Side-chain changes in a minibinder against ComFB

The surface we are looking at belongs to ComFB, a late competence development protein from Cyanophyceae. In the models, the binder covered a largely hydrophobic stretch of helix and the loop after it, some acidic patches on other helices, and an aromatic pair near the end of the chain. The structures were all computed, and computation, with no measurement behind it, also decided whether each change strengthened binding, weakened it or left it alone.

The target sequence was: MFKTVVNLTQQAVISEIENVLDAYPCHPYQKAFAIPDLRQELIAYVLNRIPCVYSVVDNERKAILLNYQLPSAQQQIQLENLIHQGIYAILQEKSDWVNRHLPEATQCSVEPSHWFG

The starting binder, 92 residues long, was: SEAEELFQDLLALMRQNSHELRARYPMISKKKAEEIYEKFKKKAVKRYNEILREKGSVSTAEILEIMRVMRRYILREFRRLRAEEERRRRGQ

Predicted starting complex, target first:
Amino acid sequence: MFKTVVNLTQQAVISEIENVLDAYPCHPYQKAFAIPDLRQELIAYVLNRIPCVYSVVDNERKAILLNYQLPSAQQQIQLENLIHQGIYAILQEKSDWVNRHLPEATQCSVEPSHWFG
Amino acid sequence: SEAEELFQDLLALMRQNSHELRARYPMISKKKAEEIYEKFKKKAVKRYNEILREKGSVSTAEILEIMRVMRRYILREFRRLRAEEERRRRGQ
């Protein structure tokens, strides 16, 4: 397997966005950011405001394990604040677009699985 | 197997991560964090074994889904306890 470069900052941001949105109301927040274009804008918003960290990996297993490393408590607070700011900024800028493109009231990012009950 | 090894490695990271969450959730003791982790680890292991029994193997994608769900529920429990403590202090 060839060595590849992974952006650990991007993976941490993606994971933390899921976790922050989980605490938000379904409408309009979770529904809005279930739309791929808005999710990408939120990811970009945060990535443009924090330094990126890259690592070289030589197998998929290492890449997977790196994805589950938590940021420090200080980095976590910074990430959460930026994600909150991004959610607010994007919804303020695109409120009309979001209202036109929200799925009907049936899908939030929601209960992940009935097997955890 | 490689699948079992990956699952156990991810569980170990999840345990570490659950205890590190105490820095953001200071009202949660070390003992309580371990109890929350163990509660959801039992459910994750049960799901892993259900898939193994049904299909004979567990894919990387299935392992990652188990871990994603496990982490979300651990965080929900941490947030729930923080909200309870905040209400208790405010309500006195």

The binder met the target with three helices. Each trial mutated the best binder so far, which I will call the parent sequence, and was compared with it.

We begin with F40Y, in the binder's second helix, where the phenylalanine rested against target F116. The predicted effect on binding was neutral, so the parent sequence stayed. Tyrosine made the same contact, suggesting that there was room for its hydroxyl, although binder E5 lost a salt bridge to target R61.

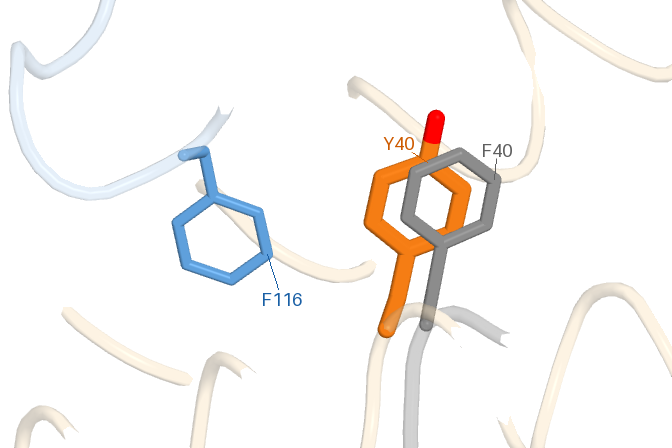
F40Y beside target F116, with the old side chain in gray, the new one in orange and the target in blue. Throughout, dashed lines are the polar contacts of just the one model drawn; a bond that most other predictions lack is treated as absent in the text.

Trial 2 combined L13K/R24H in the first helix. L13 had only grazed target L65 and Y68, while R24 lay against target Q76 and formed a salt bridge with E80. The variant was predicted to bind no differently and was set aside. The lysine leaned on target L65, and the histidine touched target A73 and I77, hydrogen bonding to the A73 backbone. These contacts may have offset the loss of the E80 bridge and of binder R79's hold on target D22 and A23.

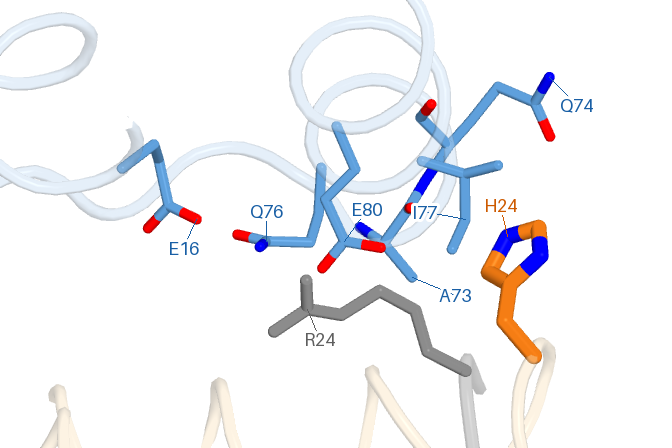
R24H with target E16, A73, Q74, Q76, I77 and E80.

Trial 3, L6A, shortened a first-helix leucine that sat against target I64. This binder was a comparable hit to the parent sequence in the predictions, and was not kept. Alanine touched target R61 instead, so a large side chain seemed dispensable here.

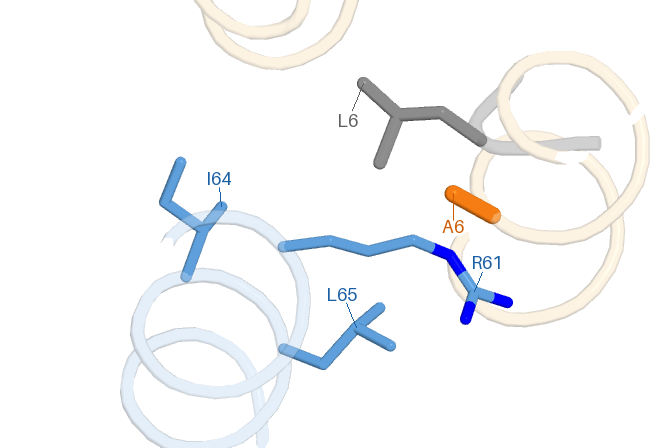
L6A with target R61, I64 and L65.

Trial 4 was K32R, at a second-helix position with no lasting contact with the target. It did essentially nothing to predicted binding, and the lysine stayed. Arginine found no steady partner either, as one might expect when the same charge is kept away from the interface.

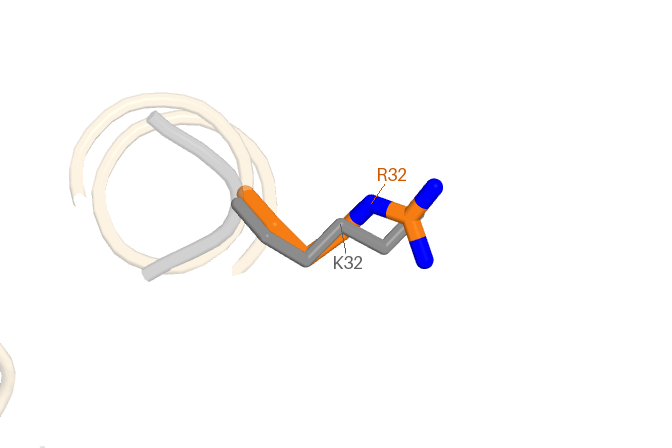
K32R, with no target residue near enough to be drawn.

Trial 5 paired L13Y/K43Y. L13 lay just within reach of target L65 and Y68, and K43, in the second helix, lay against target F116. The computed effect on binding was negative, and the pair was dropped. The variant could not be placed on the target with confidence, so there were no contacts to explain the result. Either ring might have been hard to accommodate.

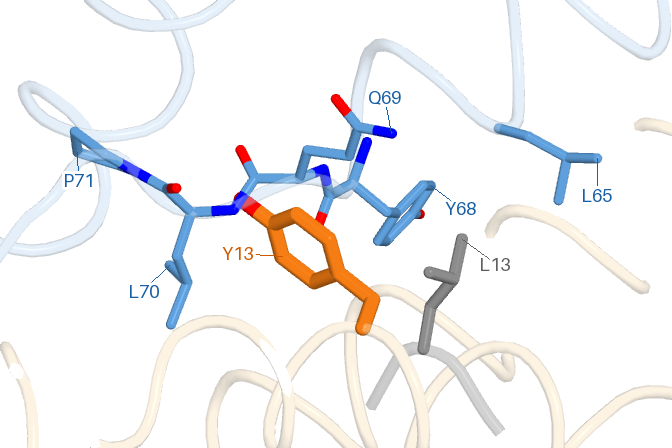
L13Y, laid onto the parent sequence's pose, with target L65, Y68, Q69, L70 and P71.

Trial 6 took us to the third helix with R76K. The arginine formed salt bridges with target D22 and E111 and a hydrogen bond to the V110 backbone. The modelled interface bound about as well as before, and the parent sequence stood. Yet lysine merely brushed D22, and the links from binder Y73 to target E111 and from binder R79 to target D22 disappeared. The contacts did not explain why this cost so little.

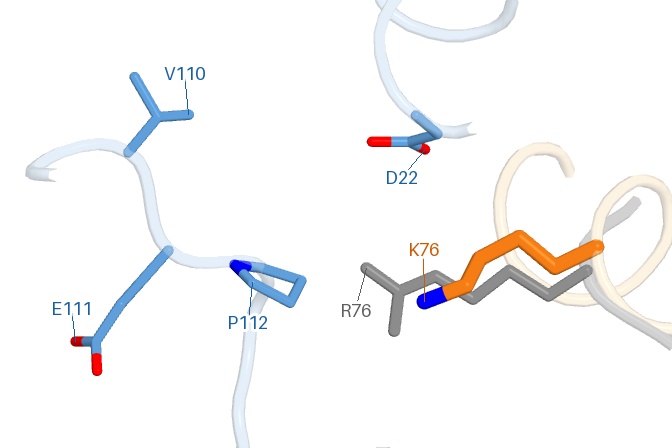
R76K with target D22, V110, E111 and P112.

In trial 7, R24Q replaced the arginine that touched target Q76 and paired with E80. The resulting binder was predicted to be on a par with the parent sequence, which was retained. Glutamine lay against target Q76 and I77 and hydrogen bonded to the A73 backbone, perhaps making up for the missing charge pair.

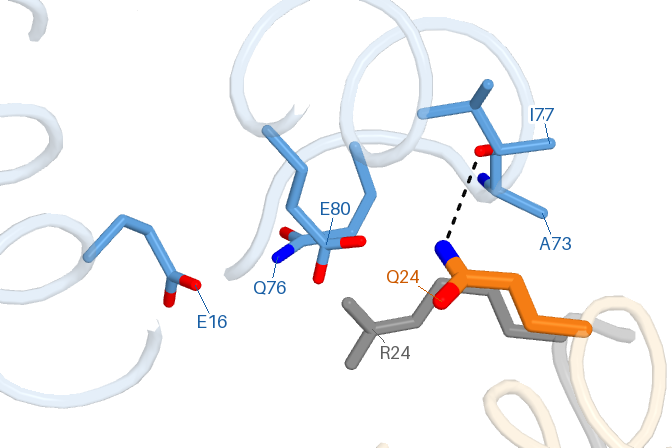
R24Q with target E16, A73, Q76, I77 and E80.

Trial 8 was L13I, exchanging the leucine that skimmed target L65 and Y68 for its isomer. It improved predicted binding greatly, and this variant became the parent sequence. Isoleucine settled against target L65, Y68 and Q69, although binder E5 lost its bridge to target R61 and binder R71 its contact with target L70. Isoleucine branches closer to the backbone than leucine, which probably put the same hydrophobic bulk where this surface could use it.

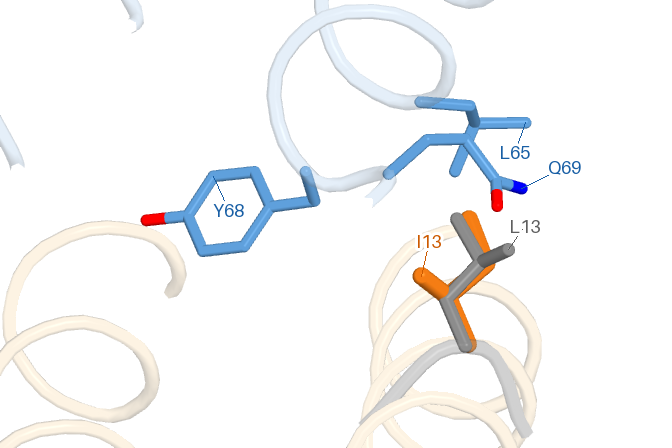
L13I with target L65, Y68 and Q69.

Trial 9 joined F40Y/Y73H. Both original rings touched target F116, and Y73, in the third helix, also hydrogen bonded to target E111. The effect on binding was computed to be neutral, and the pair was not adopted. Both new rings still met F116, while histidine gave up the hydrogen bond and touched target P112. Preserving the packing may have been enough.

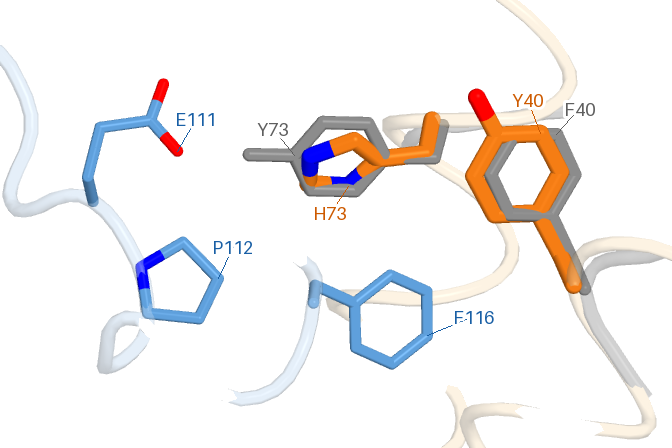
F40Y/Y73H with target E111, P112 and F116.

Trial 10 was R24Y. In the current parent sequence, R24 ran along target A73, Q76 and I77 and paired with E80. The variant was predicted to bind far worse and was discarded. Tyrosine hydrogen bonded to the backbones of A73, Q76 and I77, but the salt bridge went, as did contacts from binder L21 to target L70 and from binder R71 to target S15. Histidine and glutamine had earlier done without that bridge, so the large, rigid ring may have been the problem, though the parent sequence had also changed.

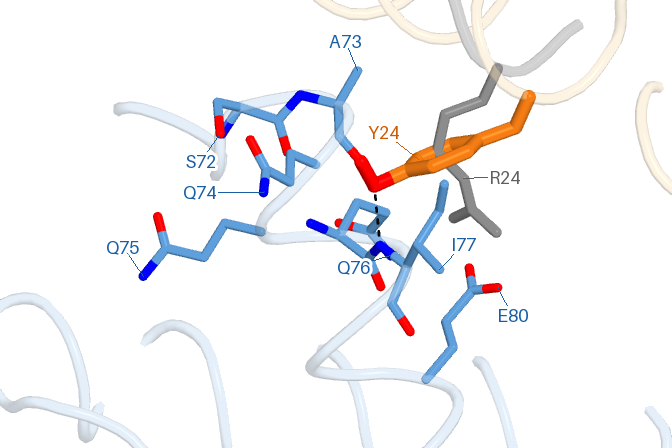
R24Y with nearby target residues, including A73, Q76, I77 and E80.

Trial 11 applied F40Y alone to the parent sequence carrying I13, again changing the ring next to target F116. The prediction was a comparable hit, and phenylalanine stayed. Tyrosine kept the ring contact, while binder K43 lost a hydrogen bond to the backbone of target F116. The hydroxyl appeared to offer no net benefit.

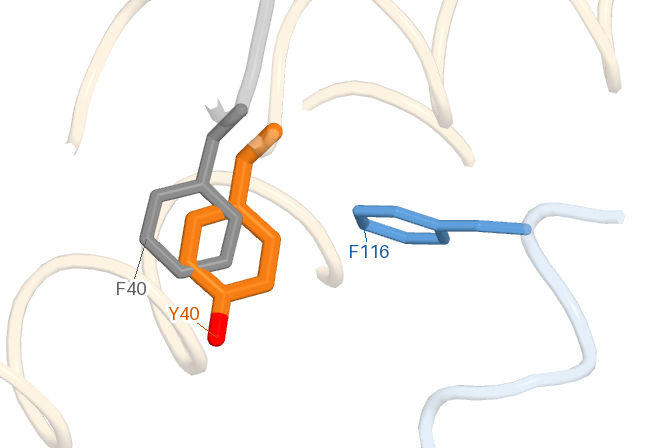
F40Y next to target F116.

Trial 12, R71W, replaced a third-helix arginine that hydrogen bonded to target S15 and leaned on Y68. This left computed binding essentially unchanged and was not carried forward. Tryptophan lay against target L70 instead, and binder E5 regained its bridge to target R61, in what may have been an even trade.

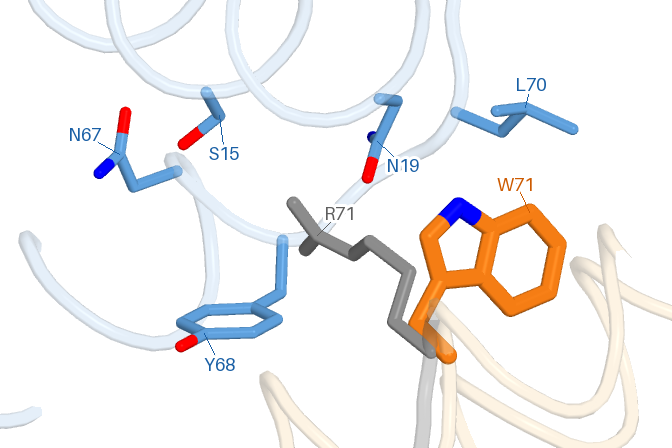
R71W with target S15, N19, N67, Y68 and L70.

Trial 13 was N17V, in the first helix, where asparagine hydrogen bonded to the backbone of target Y68 and touched L70. The expected effect on binding was neutral, so asparagine remained. Valine kept the L70 contact, but its side chain could not make the hydrogen bond. Binder R71 picked up a bond to that same backbone, and binder R24 shifted from target Q76 and E80 toward L70 and P71, so rearrangement may have absorbed the loss.

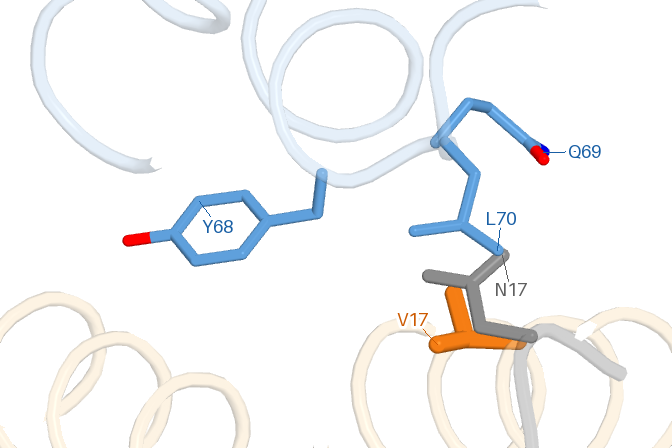
N17V with target Y68, Q69 and L70.

In trial 14, R79D changed a third-helix arginine that formed a salt bridge with target D22 and rested on A23. The modelled interface bound far worse, and the mutation was rejected. Aspartate made no lasting contact, and binder R72 lost its bridge to target E18 and its packing against D22. A negative charge facing this acidic patch probably repelled it, loosening the neighbouring contacts too.

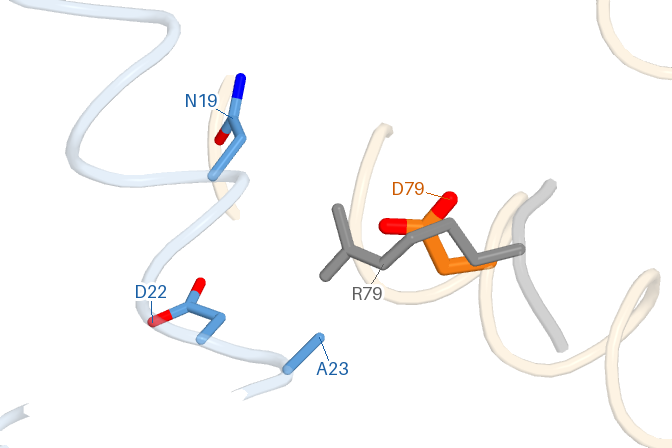
R79D with target N19, D22 and A23.

Trial 15 combined R24S/R68K. R24 touched target A73, Q76 and I77 and bridged to E80, while R68, in the third helix, both packed and paired with target E18. This binder was predicted to be a far weaker hit than the parent sequence and was dropped. Serine was left with target I77 and a hydrogen bond to the A73 backbone, and lysine kept the E18 bridge without the packing. Binder I13 also came away from target Y68. Reduced packing was a plausible cause, but neither mutation was tested alone.

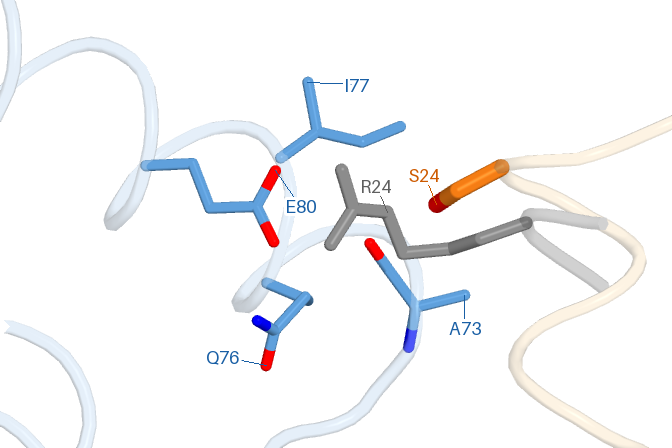
R24S with target A73, Q76, I77 and E80.

Trial 16, E20K, reversed the charge of a first-helix glutamate that scarcely reached target L70. It improved predicted binding, and K20 joined I13 in the parent sequence. Lysine lay against L70, probably using its long hydrocarbon stem. Its positive charge may also have suited a target with several acidic patches, although no new salt bridge appeared.

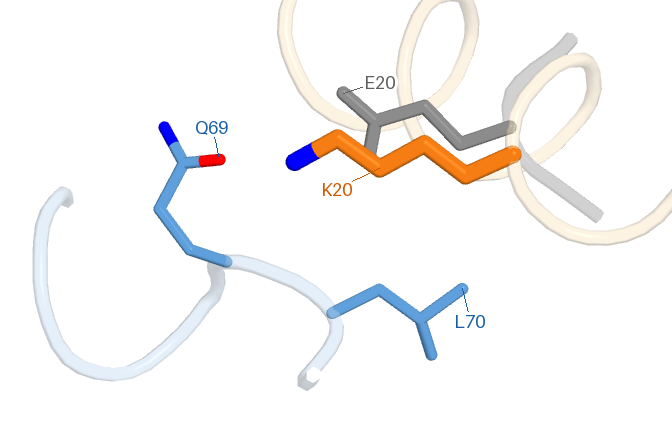
E20K with target Q69 and L70.

Trial 17 paired M14Q/F40Y. M14, in the first helix, sat against target Y68, and F40 against target F116. The computed effect on binding was positive, and both mutations entered the parent sequence. Glutamine kept the Y68 contact and added a hydrogen bond to it, while tyrosine stayed on F116. Binder N17 now touched target Q69, and binder K20 and R71 gained hydrogen bonds to the backbones of target L70 and Y68, respectively. F40Y had been neutral in earlier backgrounds, which hinted at a role for the glutamine, but the gain could be assigned only to the pair.

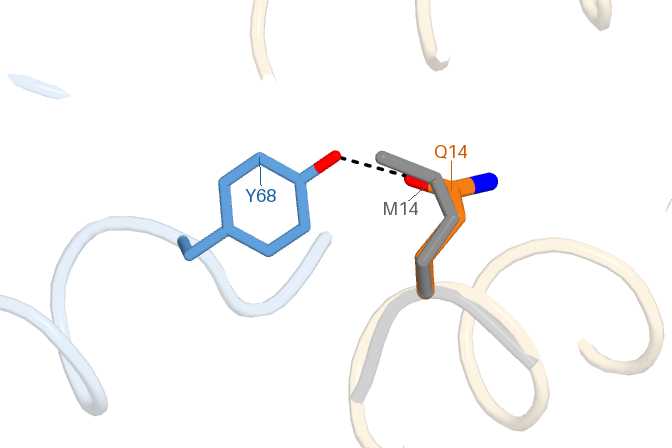
M14Q beside target Y68.

Trial 18 made V69I/Y73K in the third helix. V69 nestled among target P112, W115 and F116, and Y73 touched target F116 and hydrogen bonded to E111. The variant was predicted to bind no differently and was not kept. Isoleucine held on to W115 and F116, exchanging P112 for E111, while lysine formed a salt bridge with E111 and still touched F116. Each seemed able to do much the same job as its predecessor.

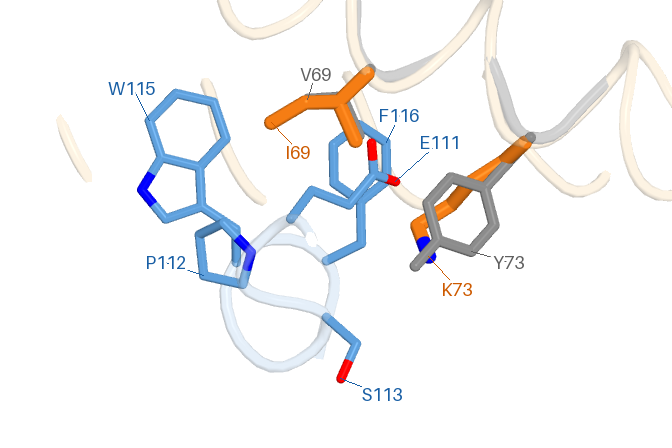
V69I/Y73K with target E111, P112, S113, W115 and F116.

Trial 19 was R79K, at the arginine that paired with target D22 and touched A23. It made essentially no difference to modelled binding, and arginine stayed. Lysine hydrogen bonded to the backbone of target N19 instead, and binder R71 lost contact with target L70. Set beside R79D, this suggested that the charge here mattered more than the particular salt bridge.

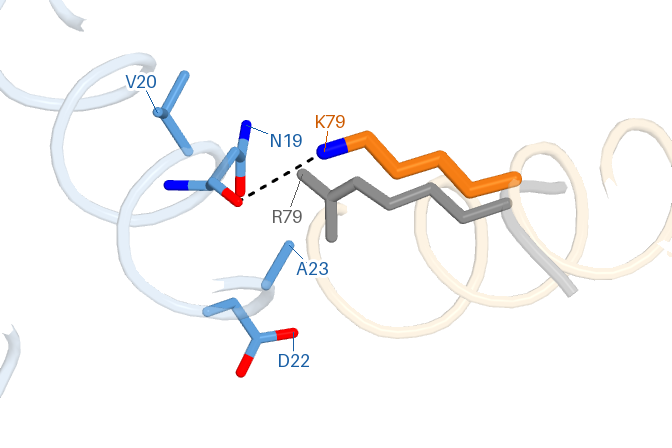
R79K with target N19, V20, D22 and A23.

The best design overall was therefore the one from trial 17, carrying L13I/M14Q/E20K/F40Y. It was predicted to bind far better than the starting binder, and its interface was modelled with confidence.

Its sequence was: SEAEELFQDLLAIQRQNSHKLRARYPMISKKKAEEIYEKYKKKAVKRYNEILREKGSVSTAEILEIMRVMRRYILREFRRLRAEEERRRRGQ

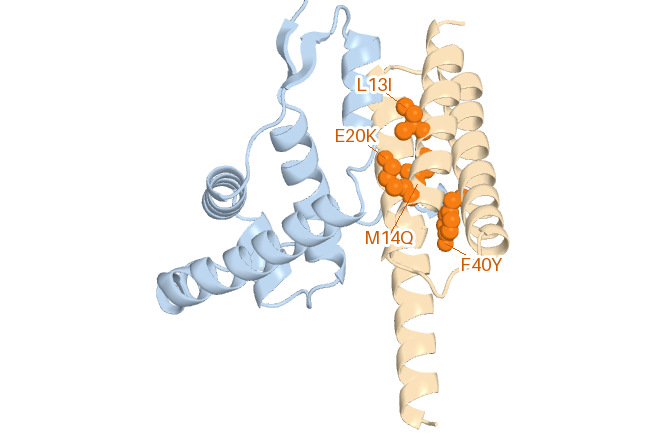
The whole final complex, with the target in pale blue, the binder in pale orange and the side chains that differ from the start as orange spheres.

So what did this target want from a binder? Along target I64 to L70, the predictions favored close packing from the first helix, supplied by binder L10, I13 and L21, with hydrogen bonds alongside. The clearest preference was for isoleucine at binder position 13. Lysine was favored over glutamate at 20, and glutamine at 14 was favored together with tyrosine at 40. Target W115 and F116 were covered by rings and hydrocarbon chains from binder positions 40, 43, 47, 66, 69 and 73, and substitutions that preserved this packing were tolerated.

Opposite target E18, D22 and E111, the favored design presented positive side chains at binder positions 68, 72, 76 and 79, with lysine an acceptable substitute for arginine at 76 or 79. At binder position 24, arginine served, as did glutamine or histidine in the variants tried. The predictions argued most strongly against aspartate at 79, tyrosine at 24 and the R24S/R68K pair, and they also disfavored tyrosines placed at 13 and 43 together.